# Antibody side chains at the surface of a helix-turn-helix protein

The target was a bacterial DNA-binding helix-turn-helix protein, possibly one domain of a longer chain.

Target sequence: MEKEKDINRIKVVLVEKKRTNKWLAEQLGKDPATVSKWCTNTSQPGLETLLEIARVLDVDIKELLNSTRDDVQLVRIQKQ

The binder was an antibody Fv with these starting sequences: VH: QVQLQESGPGLVKPSQTLSLTCSFSGFSLSTDDFLVGWIRQPSGKGLEWLAYIFSDGTTGYNPSLKSRLTISKDTSKNQVSLKITSVTAADTAVYFCARQQIAGFHYWGQGTLVTVSS VL: DIQMTQSTSSLSASVGDRVTITCRASQRISNFLAWYQQKPGKAVKLLIYYANTLQSGVPSRFSGSGSGTDYTLTISSLQQEDFATYFCQQSYSSPGTFGQGTKLEIK

Predicted complex (target, then binder):
Amino acid sequence: MEKEKDINRIKVVLVEKKRTNKWLAEQLGKDPATVSKWCTNTSQPGLETLLEIARVLDVDIKELLNSTRDDVQLVRIQKQ
Amino acid sequence: QVQLQESGPGLVKPSQTLSLTCSFSGFSLSTDDFLVGWIRQPSGKGLEWLAYIFSDGTTGYNPSLKSRLTISKDTSKNQVSLKITSVTAADTAVYFCARQQIAGFHYWGQGTLVTVSS
Amino acid sequence: DIQMTQSTSSLSASVGDRVTITCRASQRISNFLAWYQQKPGKAVKLLIYYANTLQSGVPSRFSGSGSGTDYTLTISSLQQEDFATYFCQQSYSSPGTFGQGTKLEIK
Repeated sequence: MEKEKDINRIKVVLVEKKRTNKWLAEQLGKDPATVSKWCTNTSQPGLETLLEIARVLDVDIKELLNSTRDDVQLVRIQKQ
Repeated sequence: QVQLQESGPGLVKPSQTLSLTCSFSGFSLSTDDFLVGWIRQPSGKGLEWLAYIFSDGTTGYNPSLKSRLTISKDTSKNQVSLKITSVTAADTAVYFCARQQIAGFHYWGQGTLVTVSS
Repeated sequence: DIQMTQSTSSLSASVGDRVTITCRASQRISNFLAWYQQKPGKAVKLLIYYANTLQSGVPSRFSGSGSGTDYTLTISSLQQEDFATYFCQQSYSSPGTFGQGTKLEIK
């Protein structure tokens, strides 16, 4: 299975913040259709726009991107 | 240089339809993403948001006025229009069009006064 | 609707003064606040957006601050051209609502 085409997590973060595509479009002065294409990963915002999206949604910019790593390293926490 | 210019009738009689036009230069309604809104200001009073339209045709309206408002665009003329039906003296105001960008109205027209009077 | 209140409707100051204008929202608006300057017969001008970001071309003597429900516009050294009415606006939720304005009169 290829993990292609899902580069951004904009829709995931919008759902978590309980905000609509239209609301984000208003904040950025972009078309709702443009935001919808980002949310479906049909197209991607430029990096400067992604930074503004992070500011508007109040998240670290890294939360708007899927990890390029396929594995997760678990850290065992010792009780004391 | 983004510029907006309002055009309106000046005087409108009660119960008639008020029609306003916003003309643009410095950007194109056919090729650019945009969000354009209408705001009004009665004499000596604050600003009231009325409606907006996106370049893809999506609209939003102030709920208290929605039944009387229609916003539209004409991309070939580079214009956005607002109609307000069944006007009363309460609709007397300076009407502005403005372009919204990051979290605010970054460009405004100079406003056009509309008086509703018999 | 979120109500925006500017408690001072009129304010007088002299050239060179530090001036603050306040704006209060009826609920938390998470920095979705803009400041505008209006002069008679002129287009309205955006000064500050997102509570504290200075719009391009606006003199650095203008600044915005605040969070939650309480926001301020500061003019650090008042100039003669700063005579105007100042409005705040929230964009947190539709409809985007404006404060009633604060008129700044220069002595």

The site on the target ran from R19 along a helix bearing K22, W23, E26 and Q27, through a turn at G29 to D31, and into the helix beginning at P32. Another helix contributed E52, R55 and V56.

Binder residues carry a VH or VL prefix here, and unprefixed residues are the target's. Numbering is sequential along each chain rather than by an antibody scheme. All structures and binding outcomes were computed, not measured. Each round edited the working design, the highest-ranked sequence up to that point.

## The target's turn and the helix before it

Round 1 made VH D33->T, which ranked far lower than the start. The aspartate had rested against K30 and D31 and hydrogen-bonded to T34 and the D31 backbone. With threonine, the Fv could not be placed reliably. Those bonds may have outweighed the repulsion from acidic D31, and the aspartate stayed.

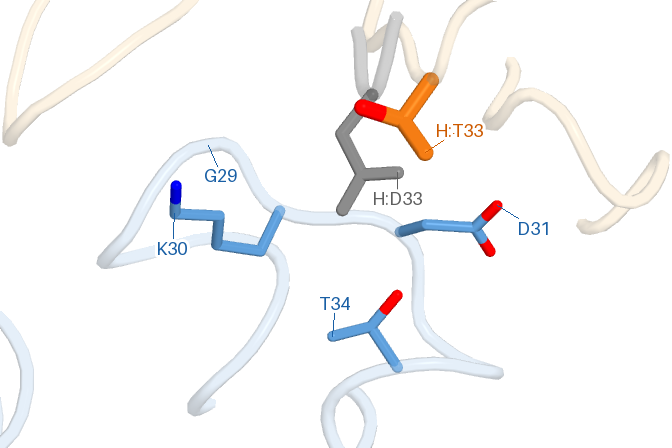
VH D33->T beside target G29, K30, D31 and T34, with the old side chain in gray, the new one in orange and the target's residues in blue. The close-ups each come from a single predicted structure, whose polar contacts are dashed; the discussion ignores those that don't recur across predictions.

In round 2, VL Y92->D increased predicted affinity greatly. The tyrosine had leaned on R19, whereas the aspartate formed a salt bridge with it and preserved the backbone hydrogen bonds to R19 and W23. A complementary charge apparently suited this arginine better than a ring did. The edit entered the working design.

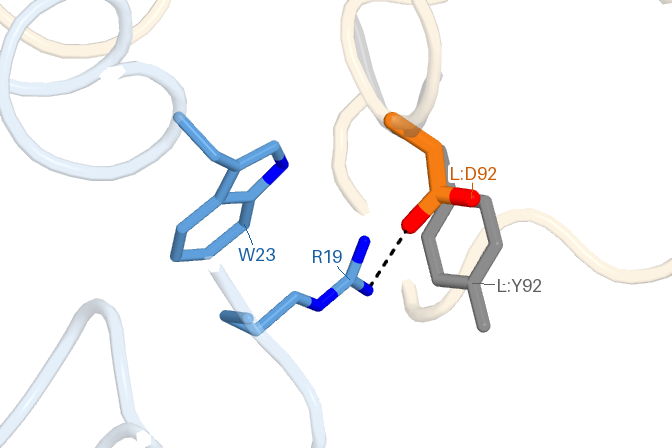
VL Y92->D with target R19 and W23.

Round 3 combined VH Q100->V and VH A103->M, and the calculation favored the pair. The valine exchanged glutamine's hydrogen bond to the E26 backbone for packing against G29. The methionine kept the main-chain bond to Q27 and reached V56, while VL Y50 lost its packing against R55 and V56. Added nonpolar contact from CDR-H3 plausibly helped, though neither edit could be credited alone. Both were carried forward.

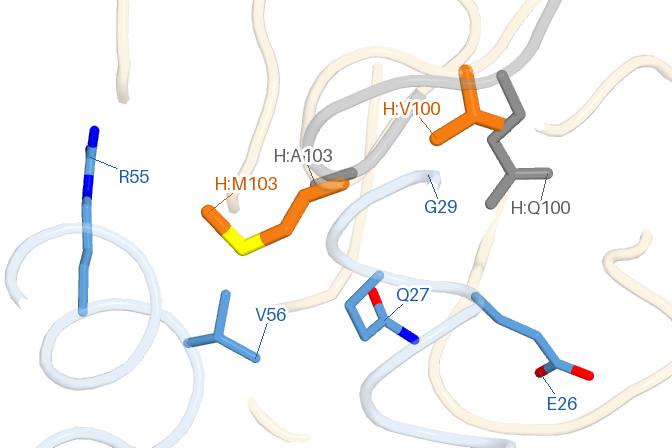
VH Q100->V and VH A103->M among target E26, Q27, G29, R55 and V56.

VL D92->E, in round 4, left the ranking essentially unchanged. Glutamate retained the R19 salt bridge and the backbone bond to W23, although the backbone bond to R19 disappeared. Charge seemed to matter more than side-chain length, and the working design kept aspartate.

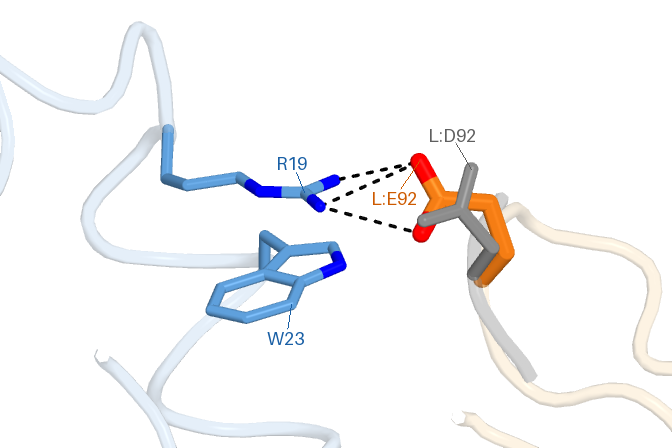
VL D92->E next to target R19 and W23.

Round 5 tried VH Q101->I, which ranked about level with the working design. Both side chains only grazed Q27, L28 and G29, which probably explained the indifference to polarity. Elsewhere, VH D56 picked up contact with A33. The edit was not retained.

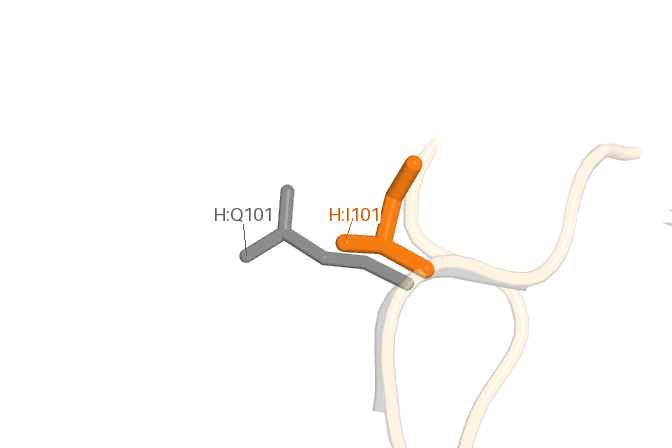
VH Q101->I, with no target residue near enough to be drawn.

## The surface around W23, Q27 and V56

Round 6 paired VL F32->M with VL Y50->I, and predicted affinity decreased sharply. The phenylalanine had spanned W23, Q27 and V56, bridging two helices, but methionine touched only W23. The isoleucine packed against R55, which the tyrosine had merely brushed, and VH I102 gained contact with V56. Losing the aromatic bridge was a plausible cause, although the two edits were not separated. Both were dropped.

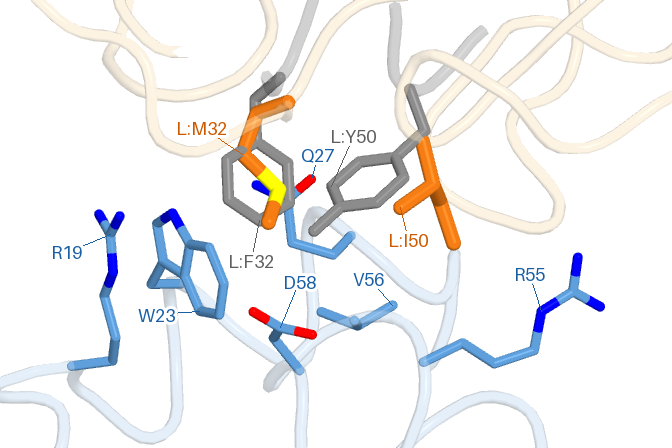
VL F32->M and VL Y50->I with target W23, Q27, R55, V56 and D58.

In round 7, VH M103->I together with VL F32->L was strongly disfavored by the calculation. Both original residues had contacted Q27 and V56. The variant gave no dependable model of the complex, so its contacts could not be read. Branched aliphatic side chains may have fitted this shared patch poorly, but the blame could not be divided. The working design stood.

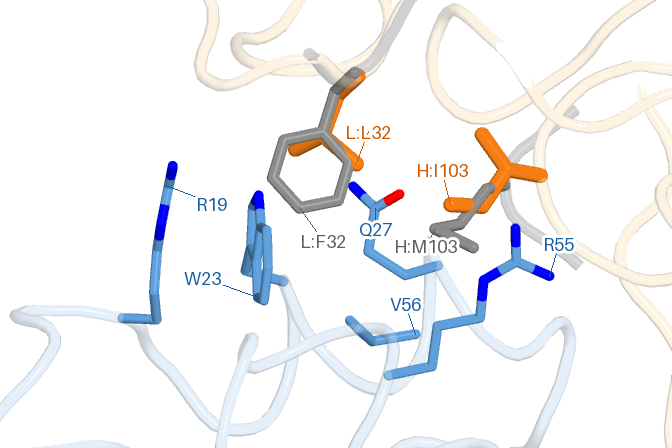
VH M103->I and VL F32->L laid onto the earlier design's pose, near target W23, Q27, R55 and V56.

Round 8 made VH I102->L, with no appreciable change in predicted affinity. Either isomer lay against E52, suggesting that this contact was insensitive to where the side chain branched. Isoleucine remained.

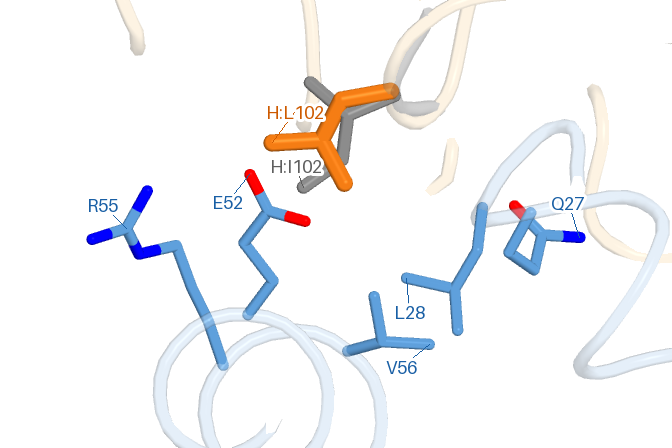
VH I102->L amid target Q27, L28, E52, R55 and V56.

VL F32->W, tested alone in round 9, ranked far lower. Tryptophan touched W23, Q27 and V56 just as phenylalanine had, so the contacts did not explain the drop. A need for phenylalanine's particular size and shape would fit this result and the paired edits involving methionine and leucine. VL F32 was kept.

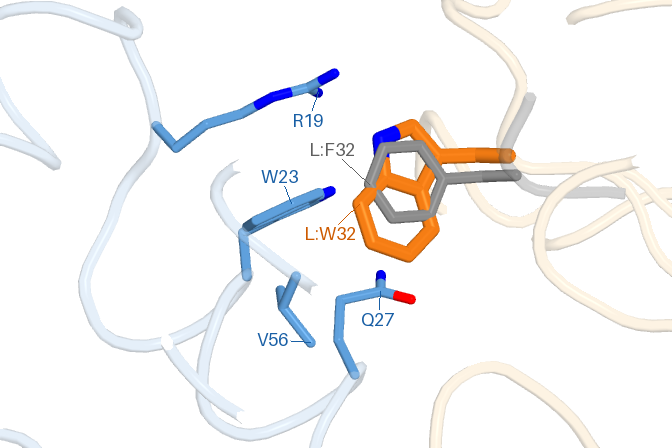
VL F32->W with target R19, W23, Q27 and V56.

## Around E26 and the D31 turn

Round 10 introduced VH V100->R, and the calculation showed no real preference. Arginine replaced valine's packing against G29 with hydrogen bonds to Q27 and the E26 backbone, while VH D56 gained contact with A33. The polar and nonpolar arrangements appeared to be worth about the same. Valine stayed in the working design.

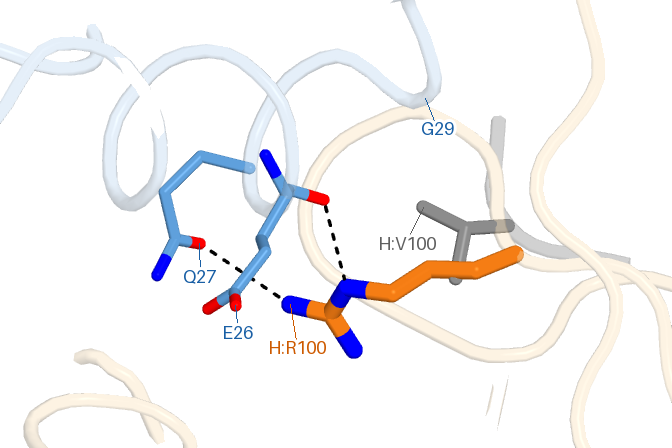
VH V100->R beside target E26, Q27 and G29.

With VH F54->M in round 11, predicted affinity decreased. The ring had covered A25, E26, K30 and P32, and methionine held all but K30. VH L35 also lost contact with G29, and VH D56 gave up its bond to the A33 backbone while gaining packing against P32. A flexible chain probably filled this corner between helix and turn less well than a flat ring, and the edit was discarded.

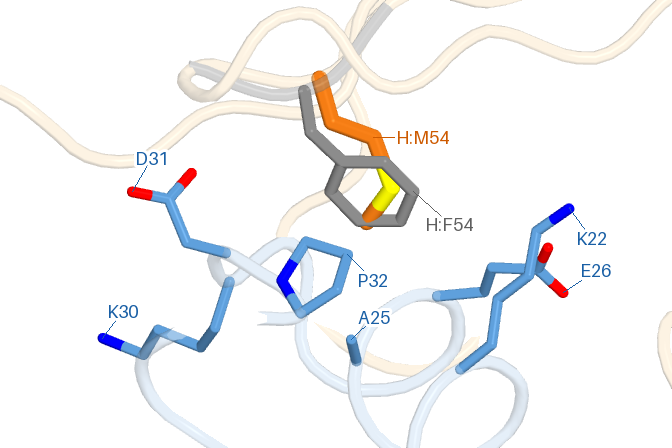
VH F54->M against target A25, E26, K30 and P32.

Round 12 combined VH D56->Y and VH M103->N, and the variant ranked much lower. Tyrosine removed the like-charge pairing with D31 and kept the packing and backbone bond there, but lost the bond to the A33 backbone. Asparagine added a hydrogen bond to Q27 and surrendered the V56 contact.

Around them, VH S55 lost a bond to D31, VH F54 gained contact with D31, and VL Y50 regained packing and a hydrogen bond at R55. Either the disturbed bonding at the turn or the loss of nonpolar contact could have been responsible. Neither edit was kept.

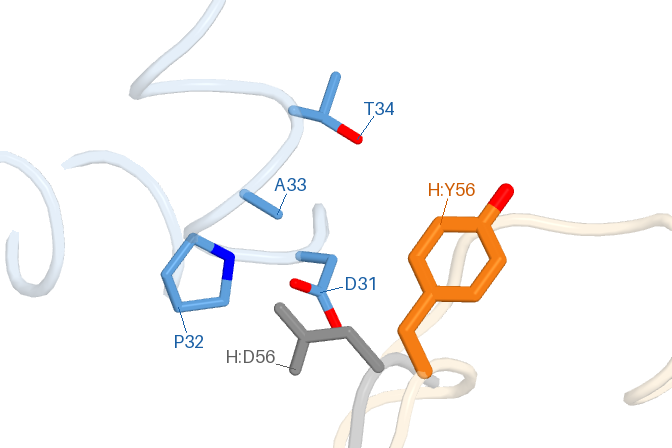
VH D56->Y near target D31, P32, A33 and T34.

In round 13, VL G96->W was favored by the calculation. Glycine had made no consistent contact with the target, whereas the indole reached E26 and packed against it. The likely gain was from filling unused space, since even a glutamate offers methylene groups for a ring to rest on. The tryptophan joined the working design.

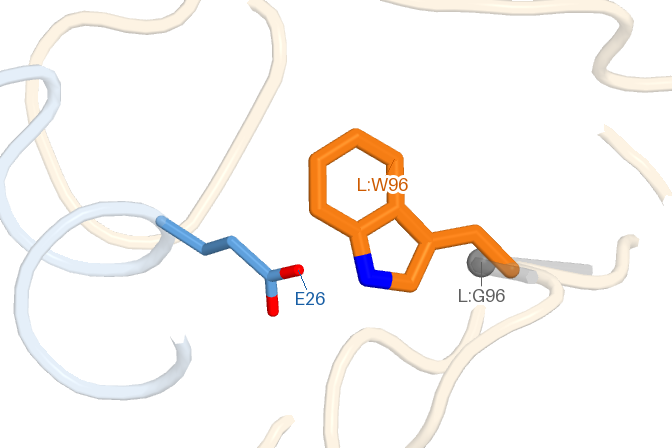
VL G96->W with target E26.

Round 14 tried VH F54->R, and predicted affinity fell steeply. Arginine formed a salt bridge with E26 and a hydrogen bond to the K30 backbone, but of the ring's packing it preserved only that against P32. Neighboring VH Y52 lost its packing against K22 and E26 and its hydrogen bond to E26. Farther away, VH I102 gained contact with V56, and VL Y50 with D58.

As with methionine, removing the ring seemed to unsettle neighboring contacts, and the new charge pair evidently did not compensate. Phenylalanine remained.

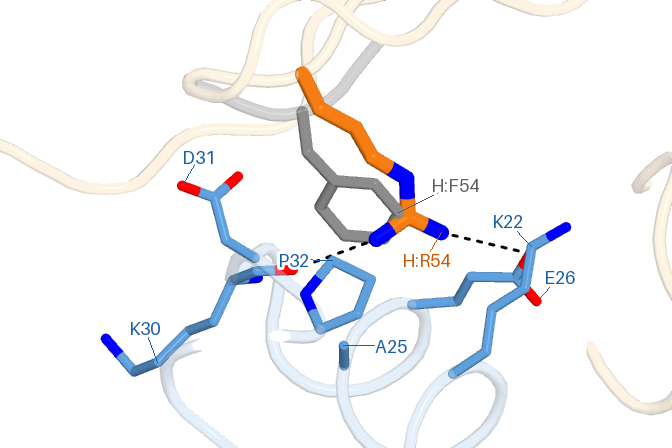
VH F54->R among target K22, A25, E26, K30 and P32.

VH S55->H, in round 15, ranked about the same as the working design. Histidine reproduced serine's backbone and side-chain hydrogen bonds to D31 and added some packing there. Preserving the bonds was apparently sufficient, and serine was retained.

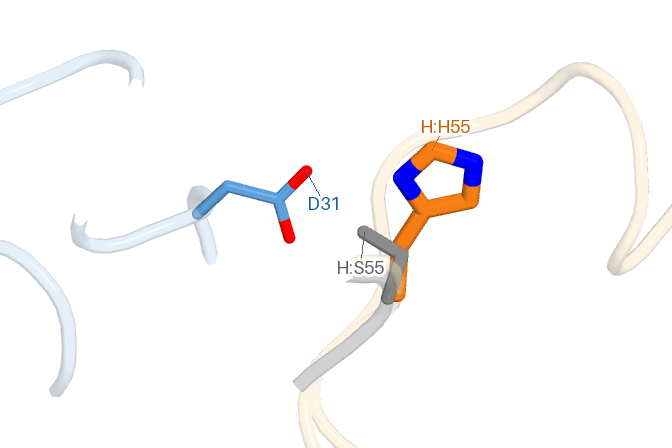
VH S55->H beside target D31.

## The interface as a whole

The best design overall was the one from round 13, carrying VH Q100->V, VH A103->M, VL Y92->D and VL G96->W. It ranked far higher than the start, and its interface was modelled with confidence.

Final sequences: VH: QVQLQESGPGLVKPSQTLSLTCSFSGFSLSTDDFLVGWIRQPSGKGLEWLAYIFSDGTTGYNPSLKSRLTISKDTSKNQVSLKITSVTAADTAVYFCARVQIMGFHYWGQGTLVTVSS VL: DIQMTQSTSSLSASVGDRVTITCRASQRISNFLAWYQQKPGKAVKLLIYYANTLQSGVPSRFSGSGSGTDYTLTISSLQQEDFATYFCQQSDSSPWTFGQGTKLEIK

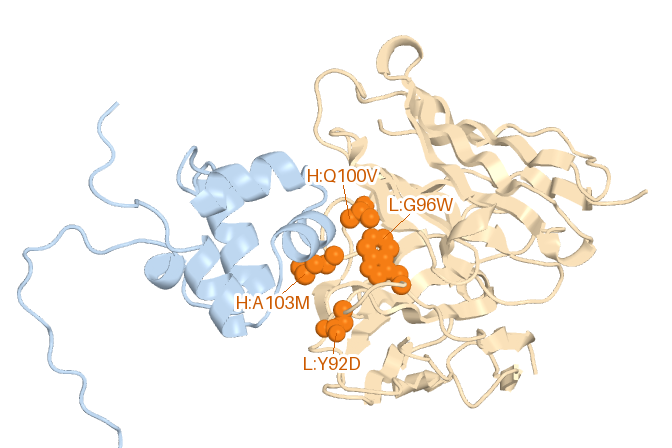
The whole final complex, with the target in pale blue, the binder in pale orange and the side chains that differ from the start as orange spheres.

Against this target, the predictions favored an acid at VL 92 to pair with R19, with aspartate and glutamate serving about equally. They favored phenylalanine at VL 32, across W23, Q27 and V56, and again at VH 54, between A25 and P32. Tryptophan was preferred to glycine at VL 96, against E26. Methionine at VH 103, reaching R55 and V56 in the final model, also appeared suitable, though it was only ever changed alongside another residue.

At the turn, the favored designs kept hydrogen bonds from VH D33, VH S55 and VH D56, even with both aspartates close to acidic D31. VH Y52 lay against K22 and E26 but was never edited. There was latitude for serine or histidine at VH 55, valine or arginine at VH 100, glutamine or isoleucine at VH 101, and isoleucine or leucine at VH 102.

The predictions argued against threonine at VH 33, a larger ring at VL 32, and exchanging either phenylalanine for a nonaromatic side chain, even when the exchange at VH 54 offered a salt bridge.